User: The target is thioredoxin from Rhodopirellula: MEEDKPLMVVVGAPWCPACETLKKTTIANMQNSGELDGVSVALVDRDAEPELAKTLMENEKMIPQIILYSKTEDGRWSRRKLTGYQPVQPVRSLIKRVTATLGRG
The starting nanobody is: QVQLQESGGGLVQAGGSLRLSCAASGSISSIVVMGWYRQAPGKEREQVAGIDISGYTSYADSVKGRFTISRDNDTVYLQMNSLKPEDTAVYYCAAYVRSKNSGSLRLNYWGQGTQVTVSS

In silico complex, binder last:
Amino acid sequence: MEEDKPLMVVVGAPWCPACETLKKTTIANMQNSGELDGVSVALVDRDAEPELAKTLMENEKMIPQIILYSKTEDGRWSRRKLTGYQPVQPVRSLIKRVTATLGRG
Amino acid sequence: QVQLQESGGGLVQAGGSLRLSCAASGSISSIVVMGWYRQAPGKEREQVAGIDISGYTSYADSVKGRFTISRDNDTVYLQMNSLKPEDTAVYYCAAYVRSKNSGSLRLNYWGQGTQVTVSS
């Protein structure tokens, strides 16, 4: 099963222009370039899933949010978060930190 | 497929404690967030607590400081202290799972519910 891949959760809303820009530029560009091939990406509409969003967003209200879950070498999951719109470089750096920790084959 | 089974409900006096358990089986590695929800007669279902795969927790304001969610492998617990009559409800365990491919994260699975009754 590929459930051990890093999981990137993007929390947003359809009325949020920055959320749409993040999806249609940063995320789409990274998917098209293959940088997300080793990462599962899940989108969460905070208005459609308010209870899930509450757990994901913590106390932060700003959207979009990017939450990266990664399995550490001891088998536990860690999480790292970027808040607000992000261009490619911060997201790339986040992914590189977790993929370097897991080793690249 | 994920199956969820709650246990631990019952009748307790106000001020008392109960511990609910939710055992998950099946494709449990796909679970990203688990939560406890409750529904009292005539009211809408509300989230009580949630926990993600990394161990981060969230709580409804009405239970903060009294309830604690925790996870041990495939079992999630809700420790309920200082119970009030207002906590009387059917409590449900629920899980959000990732798909094998990229996609939306949606609520997919619920347990059958366990009754908690707090007498005054």
Where does it sit?

Expert: Its CDR2 lies against target Thr55, Tyr69, Trp77 and Arg79, while CDR3 follows the target strand from Val41 to Val44. CDR1 touches target Leu7 and Leu52. Numbering is sequential along each chain, not an antibody scheme. All structures and binding outcomes here are predictions, with no measurements behind them.

User: Methionine in place of binder Ser54, tryptophan in place of Tyr56 and arginine in place of Ser58: keep or toss?

Expert: Toss; predicted binding is far worse. The original CDR2 residues touch target Glu58, Ser78 and Arg79 and hydrogen-bond to Thr55. The mutant cannot be placed reliably. Three larger side chains may crowd the site, but none can be blamed alone.

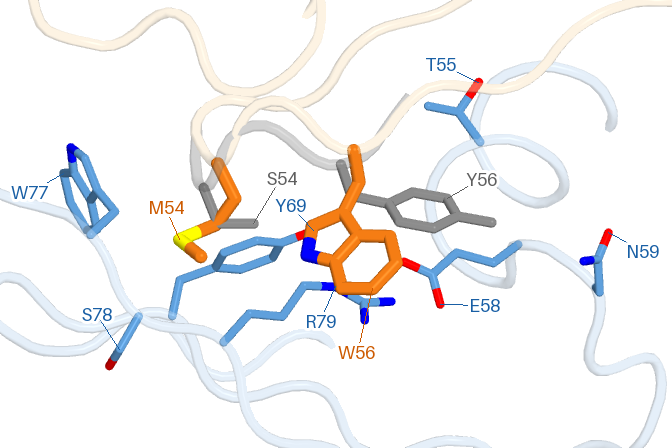
Methionine and tryptophan in place of Ser54 and Tyr56, with old side chains gray, new ones orange and target residues, including Thr55 and Arg79, blue. Throughout, dashed lines are the polar contacts of just the one model drawn; a bond that most other predictions lack is treated as absent in the text.

User: What's the verdict on glycine in place of Tyr56?

Expert: Indifferent: no real change is predicted, so the start remains the current lead. The ring rests on target Thr55, Glu58 and Arg79, while glycine only grazes the first two. That packing appears dispensable.

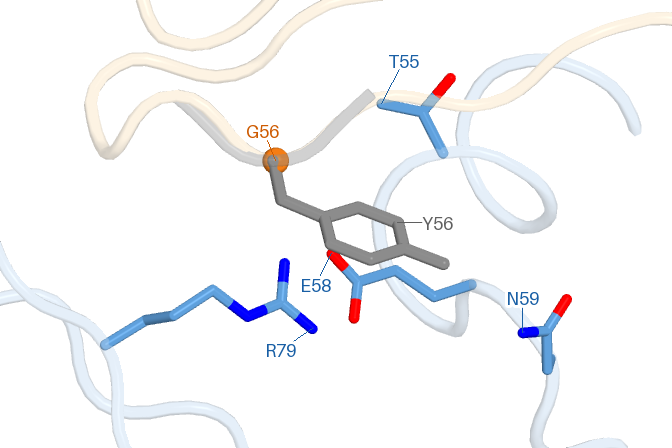
Glycine in place of Tyr56, with target Thr55, Glu58 and Arg79.

User: Would phenylalanine in place of Asp52 be expected to hold more firmly?

Expert: No, far less firmly in the prediction. This CDR2 aspartate hydrogen-bonds to target Tyr69 and forms a salt bridge with Arg79. Phenylalanine can do neither, and meets target Leu7 and Leu56 in a shifted pose. Hydrophobic contact apparently cannot make up for that polar anchor.

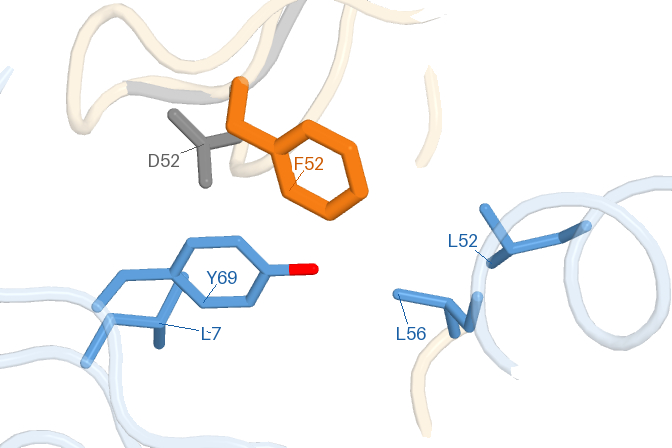
Phenylalanine in place of Asp52, the old binder overlaid on the new pose, with target Leu7, Leu56 and Tyr69.

User: With alanine in place of Ser54 and methionine in place of Gly103, is the mutant predicted to bind less well?

Expert: No, it is predicted to bind better and becomes the current lead. Alanine keeps target Ser78 and Arg79 and adds Tyr69. In CDR3, methionine retains the backbone hydrogen bond to target Leu43 and also packs against it. Added nonpolar contact from either may outweigh two hydrogen bonds lost elsewhere.

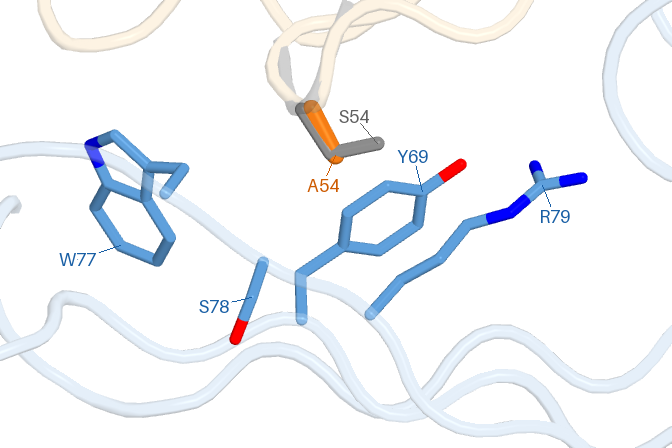
Alanine in place of Ser54, with target Tyr69, Ser78 and Arg79.

User: Would phenylalanine in place of Arg98 make modelled binding weaker or stronger?

Expert: Stronger, by prediction, and it is carried forward. This CDR3 arginine touches target Leu7 and hydrogen-bonds to the Lys5 backbone. Phenylalanine spreads across target Met1, Leu7, Ser40, Val41 and Ala42, a largely nonpolar patch that probably suits a ring better than a charge.

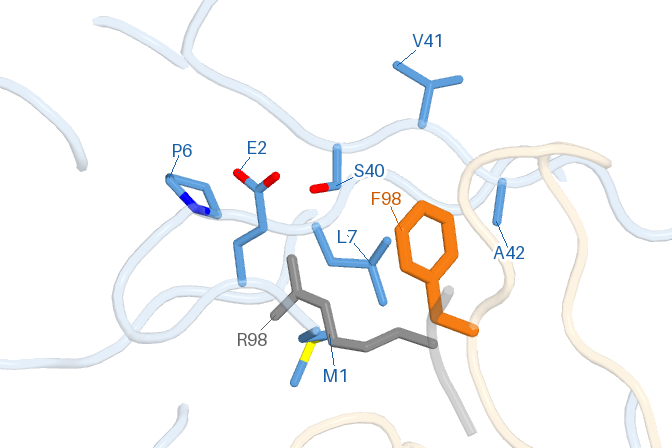
Phenylalanine in place of Arg98, with target Leu7, Ser40, Val41 and Ala42.

User: Evaluate tyrosine in place of Phe98 with phenylalanine in place of Met103: better, worse or equivalent?

Expert: Equivalent, as computed, so neither is kept. Tyrosine covers the same patch. Binder position 103 loses its contact with target Val41 but keeps the backbone bond to Leu43, which needs no particular side chain.

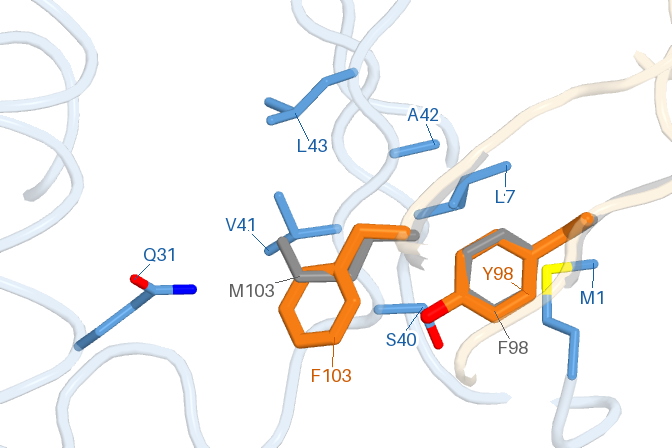
Tyrosine and phenylalanine in place of Phe98 and Met103, with target Leu7, Val41 and Leu43.

User: Asparagine in place of Ser30, valine in place of Ile31 and isoleucine in place of Leu105: keep or toss?

Expert: Keep; predicted binding improves, making this the current lead. In CDR1, asparagine rests against target Met1, which serine only brushes, while position 31 has no lasting contact either way. In CDR3, isoleucine keeps target Val9, Ala42 and Leu52 but drops Val44. The fit may be snugger, though no single replacement can take the credit.

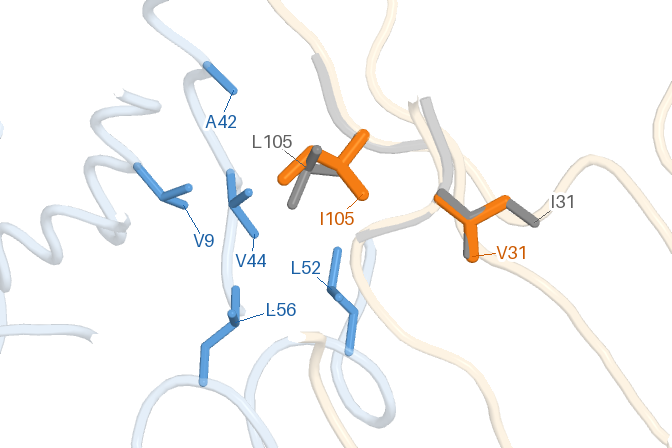
Isoleucine and valine in place of Leu105 and Ile31, with target Val9, Ala42 and Leu52.

User: What's the verdict on alanine in place of Ser29?

Expert: Indifferent: predicted binding hardly moves, and serine stays. This CDR1 position goes from grazing target Met1 to sharing a backbone hydrogen bond with it. A bond to a potentially mobile chain end may be worth little.

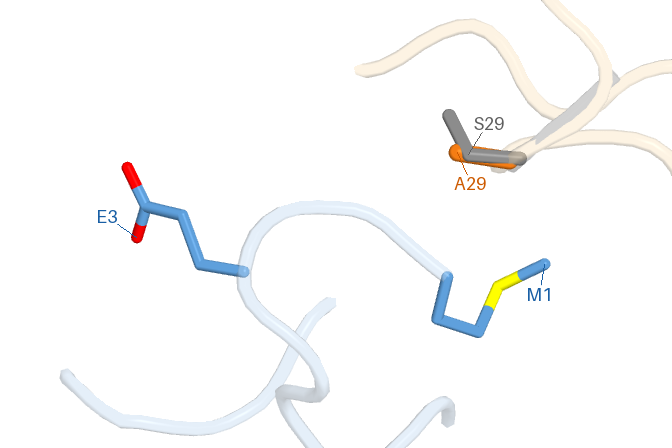
Alanine in place of Ser29, with target Met1 and Glu3.

User: Would histidine in place of Val33 and glycine in place of Tyr96 give a firmer predicted hold?

Expert: No, a weaker one is predicted, so both are dropped. Histidine in CDR1 keeps valine's contacts with target Leu52 and Thr55 and adds a hydrogen bond to the latter. Glycine in CDR3 loses tyrosine's contact with target Leu52. Uncovering that leucine or putting a polar ring beside it could explain the loss.

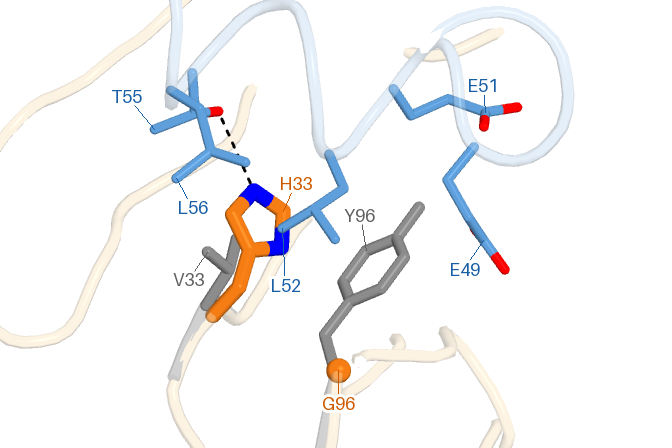
Histidine and glycine in place of Val33 and Tyr96, with target Leu52 and Thr55.

User: Is leucine in place of Ile53 expected to bind less well than the current lead?

Expert: No, about as well in the prediction; isoleucine stays. Both give CDR2 a hydrophobic surface against target Tyr69 and Trp77. Leucine also reaches target Met1, without evident benefit.

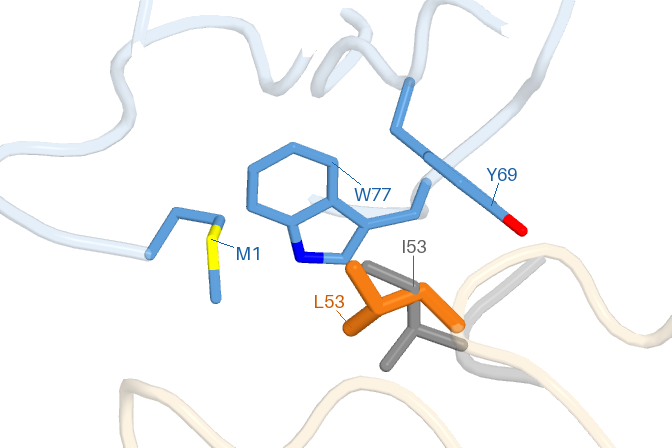
Leucine in place of Ile53, with target Met1, Tyr69 and Trp77.

User: Would phenylalanine in place of Ser29, arginine in place of Asp52 and leucine in place of Phe98 make predicted binding weaker or stronger?

Expert: Much weaker, most likely; no dependable pose emerges, and the current lead stands. Arginine puts a positive charge where aspartate pairs with target Arg79, so repulsion is plausible. Losing the ring over target Leu7 or adding bulk near Met1 could also contribute.

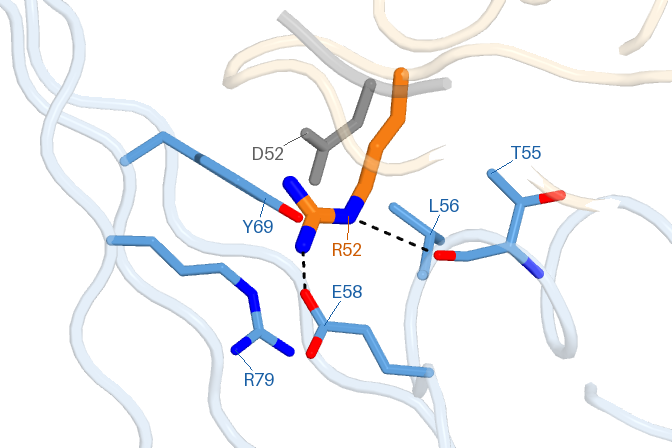
Arginine in place of Asp52, with target Glu58, Tyr69 and Arg79.

User: Evaluate isoleucine in place of Val32 with tyrosine in place of Phe98: better, worse or equivalent?

Expert: Equivalent by prediction, and neither is adopted. In CDR1, isoleucine keeps target Leu7 but loses Tyr69. Tyrosine preserves the ring's contacts and adds a hydrogen bond to the target Val41 backbone, which may merely replace a bond to water.

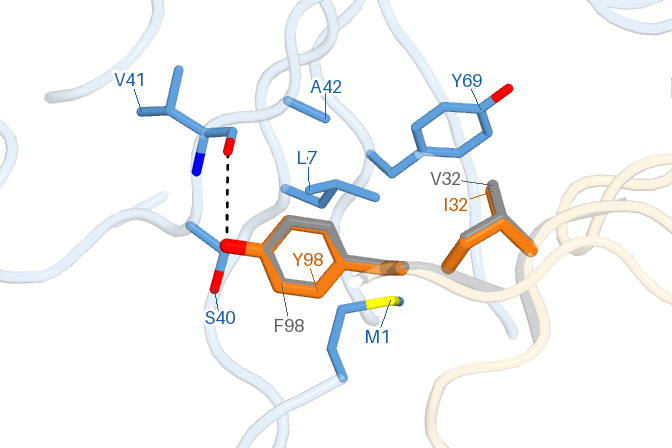
Tyrosine and isoleucine in place of Phe98 and Val32, with target Leu7, Val41 and Tyr69.

User: Methionine in place of Tyr56, asparagine in place of Ser58 and proline in place of Tyr96: keep or toss?

Expert: Toss; computed binding worsens greatly. Methionine keeps target Glu58 but loses Arg79, asparagine still bonds to target Thr55, and proline still touches target Leu52. Binder Tyr59 loses its backbone bond to target Lys54. These modest changes hardly explain so large a drop; proline may distort CDR3, but it is not tested alone.

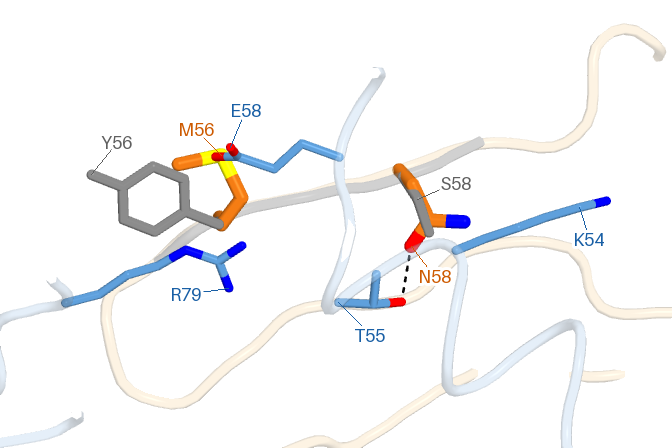
Asparagine and methionine in place of Ser58 and Tyr56, with target Lys54, Thr55 and Glu58.

User: What's the verdict on tryptophan in place of Phe98?

Expert: Indifferent: no real change is expected, so phenylalanine stays. Tryptophan covers the same patch, reaches target Met1 and Glu2, and hydrogen-bonds to the Val41 backbone. The smaller ring seems to supply the useful packing already.

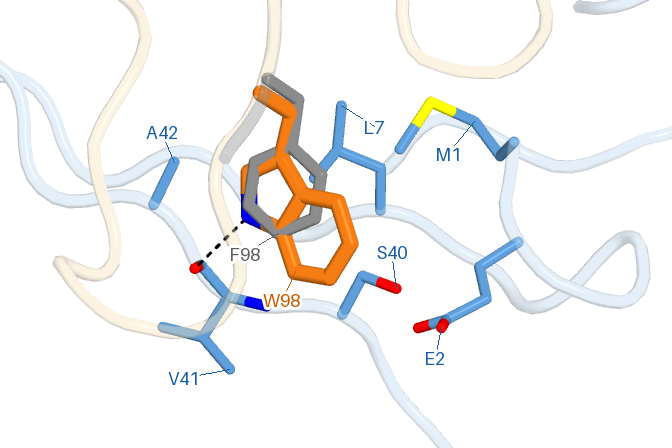
Tryptophan in place of Phe98, with target Met1, Glu2, Leu7 and Val41.

User: Would proline in place of Ile51, aspartate in place of Ser58 and glycine in place of Ser104 give a firmer modelled hold?

Expert: No, a far weaker one is predicted, and none is kept. Aspartate loses serine's contact with target Lys54 and its hydrogen bond to Thr55, while binder Gln47 and Tyr59 lose their hydrogen bonds too. Positions 51 in CDR2 and 104 in CDR3 only skim the target before and after, but proline and glycine could reshape the loops. The cause may be charge, backbone shape or both.

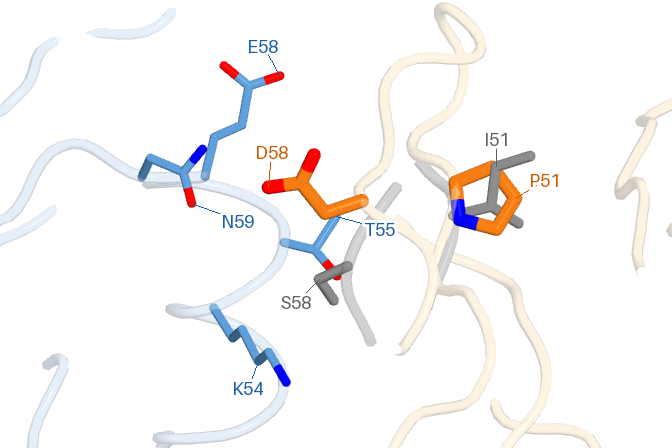
Aspartate and proline in place of Ser58 and Ile51, with target Lys54, Thr55 and Glu58.

User: With isoleucine in place of Val33 and aspartate in place of Tyr59, is the mutant predicted to bind less well?

Expert: No, just as well, as modelled; the current lead is unchanged. Isoleucine adds target Leu56 to Leu52 and Thr55. Position 59 in CDR2 bonds to target Lys54 through its own backbone, which probably explains why aspartate is tolerated.

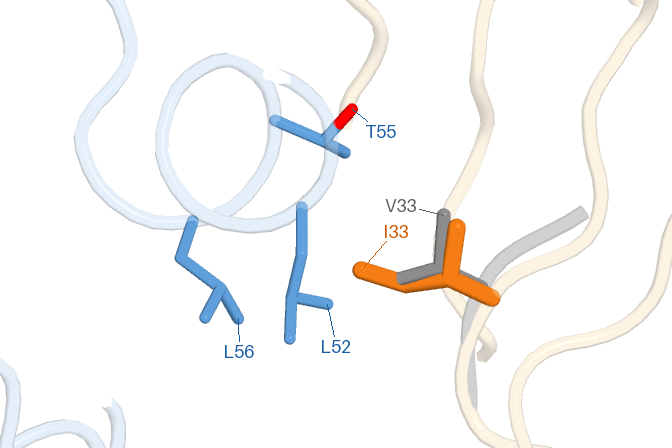
Isoleucine in place of Val33, with target Leu52, Thr55 and Leu56.

User: Which design comes out best overall?

Expert: The one carrying Asn30, Val31, Ala54, Phe98, Met103 and Ile105. It is predicted to bind far better than the start, with a confidently modelled interface.
Its sequence is: QVQLQESGGGLVQAGGSLRLSCAASGSISNVVVMGWYRQAPGKEREQVAGIDIAGYTSYADSVKGRFTISRDNDTVYLQMNSLKPEDTAVYYCAAYVFSKNSMSIRLNYWGQGTQVTVSS

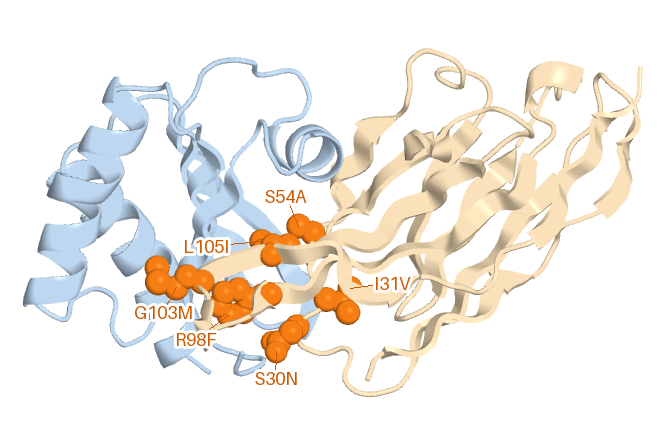
The final complex, target pale blue and binder pale orange, with side chains that differ from the start as orange spheres.

User: What does this target want from a binder?

Expert: The predictions favor polar anchors in CDR2 beside broad nonpolar packing. Binder Asp52 pairs with target Tyr69 and Arg79, and binder Ser58 bonds to target Thr55. In CDR3, they favor an aromatic ring at 98 over target Leu7 and Ser40 to Ala42, a backbone bond from 103 to target Leu43, and an aliphatic side chain at 105. Valine or isoleucine suits binder positions 32 and 33, isoleucine or leucine suits 53, and alanine fits at 54. The side chains at 56 and 59 seem less important, and extra hydrogen bonds do not reliably help.

They argue against phenylalanine at 52. Arginine there, charged residues at 58, several bulky additions to CDR2, histidine at 33, proline at 51, and glycine or proline at 96 also look risky, though that evidence comes only from combined replacements.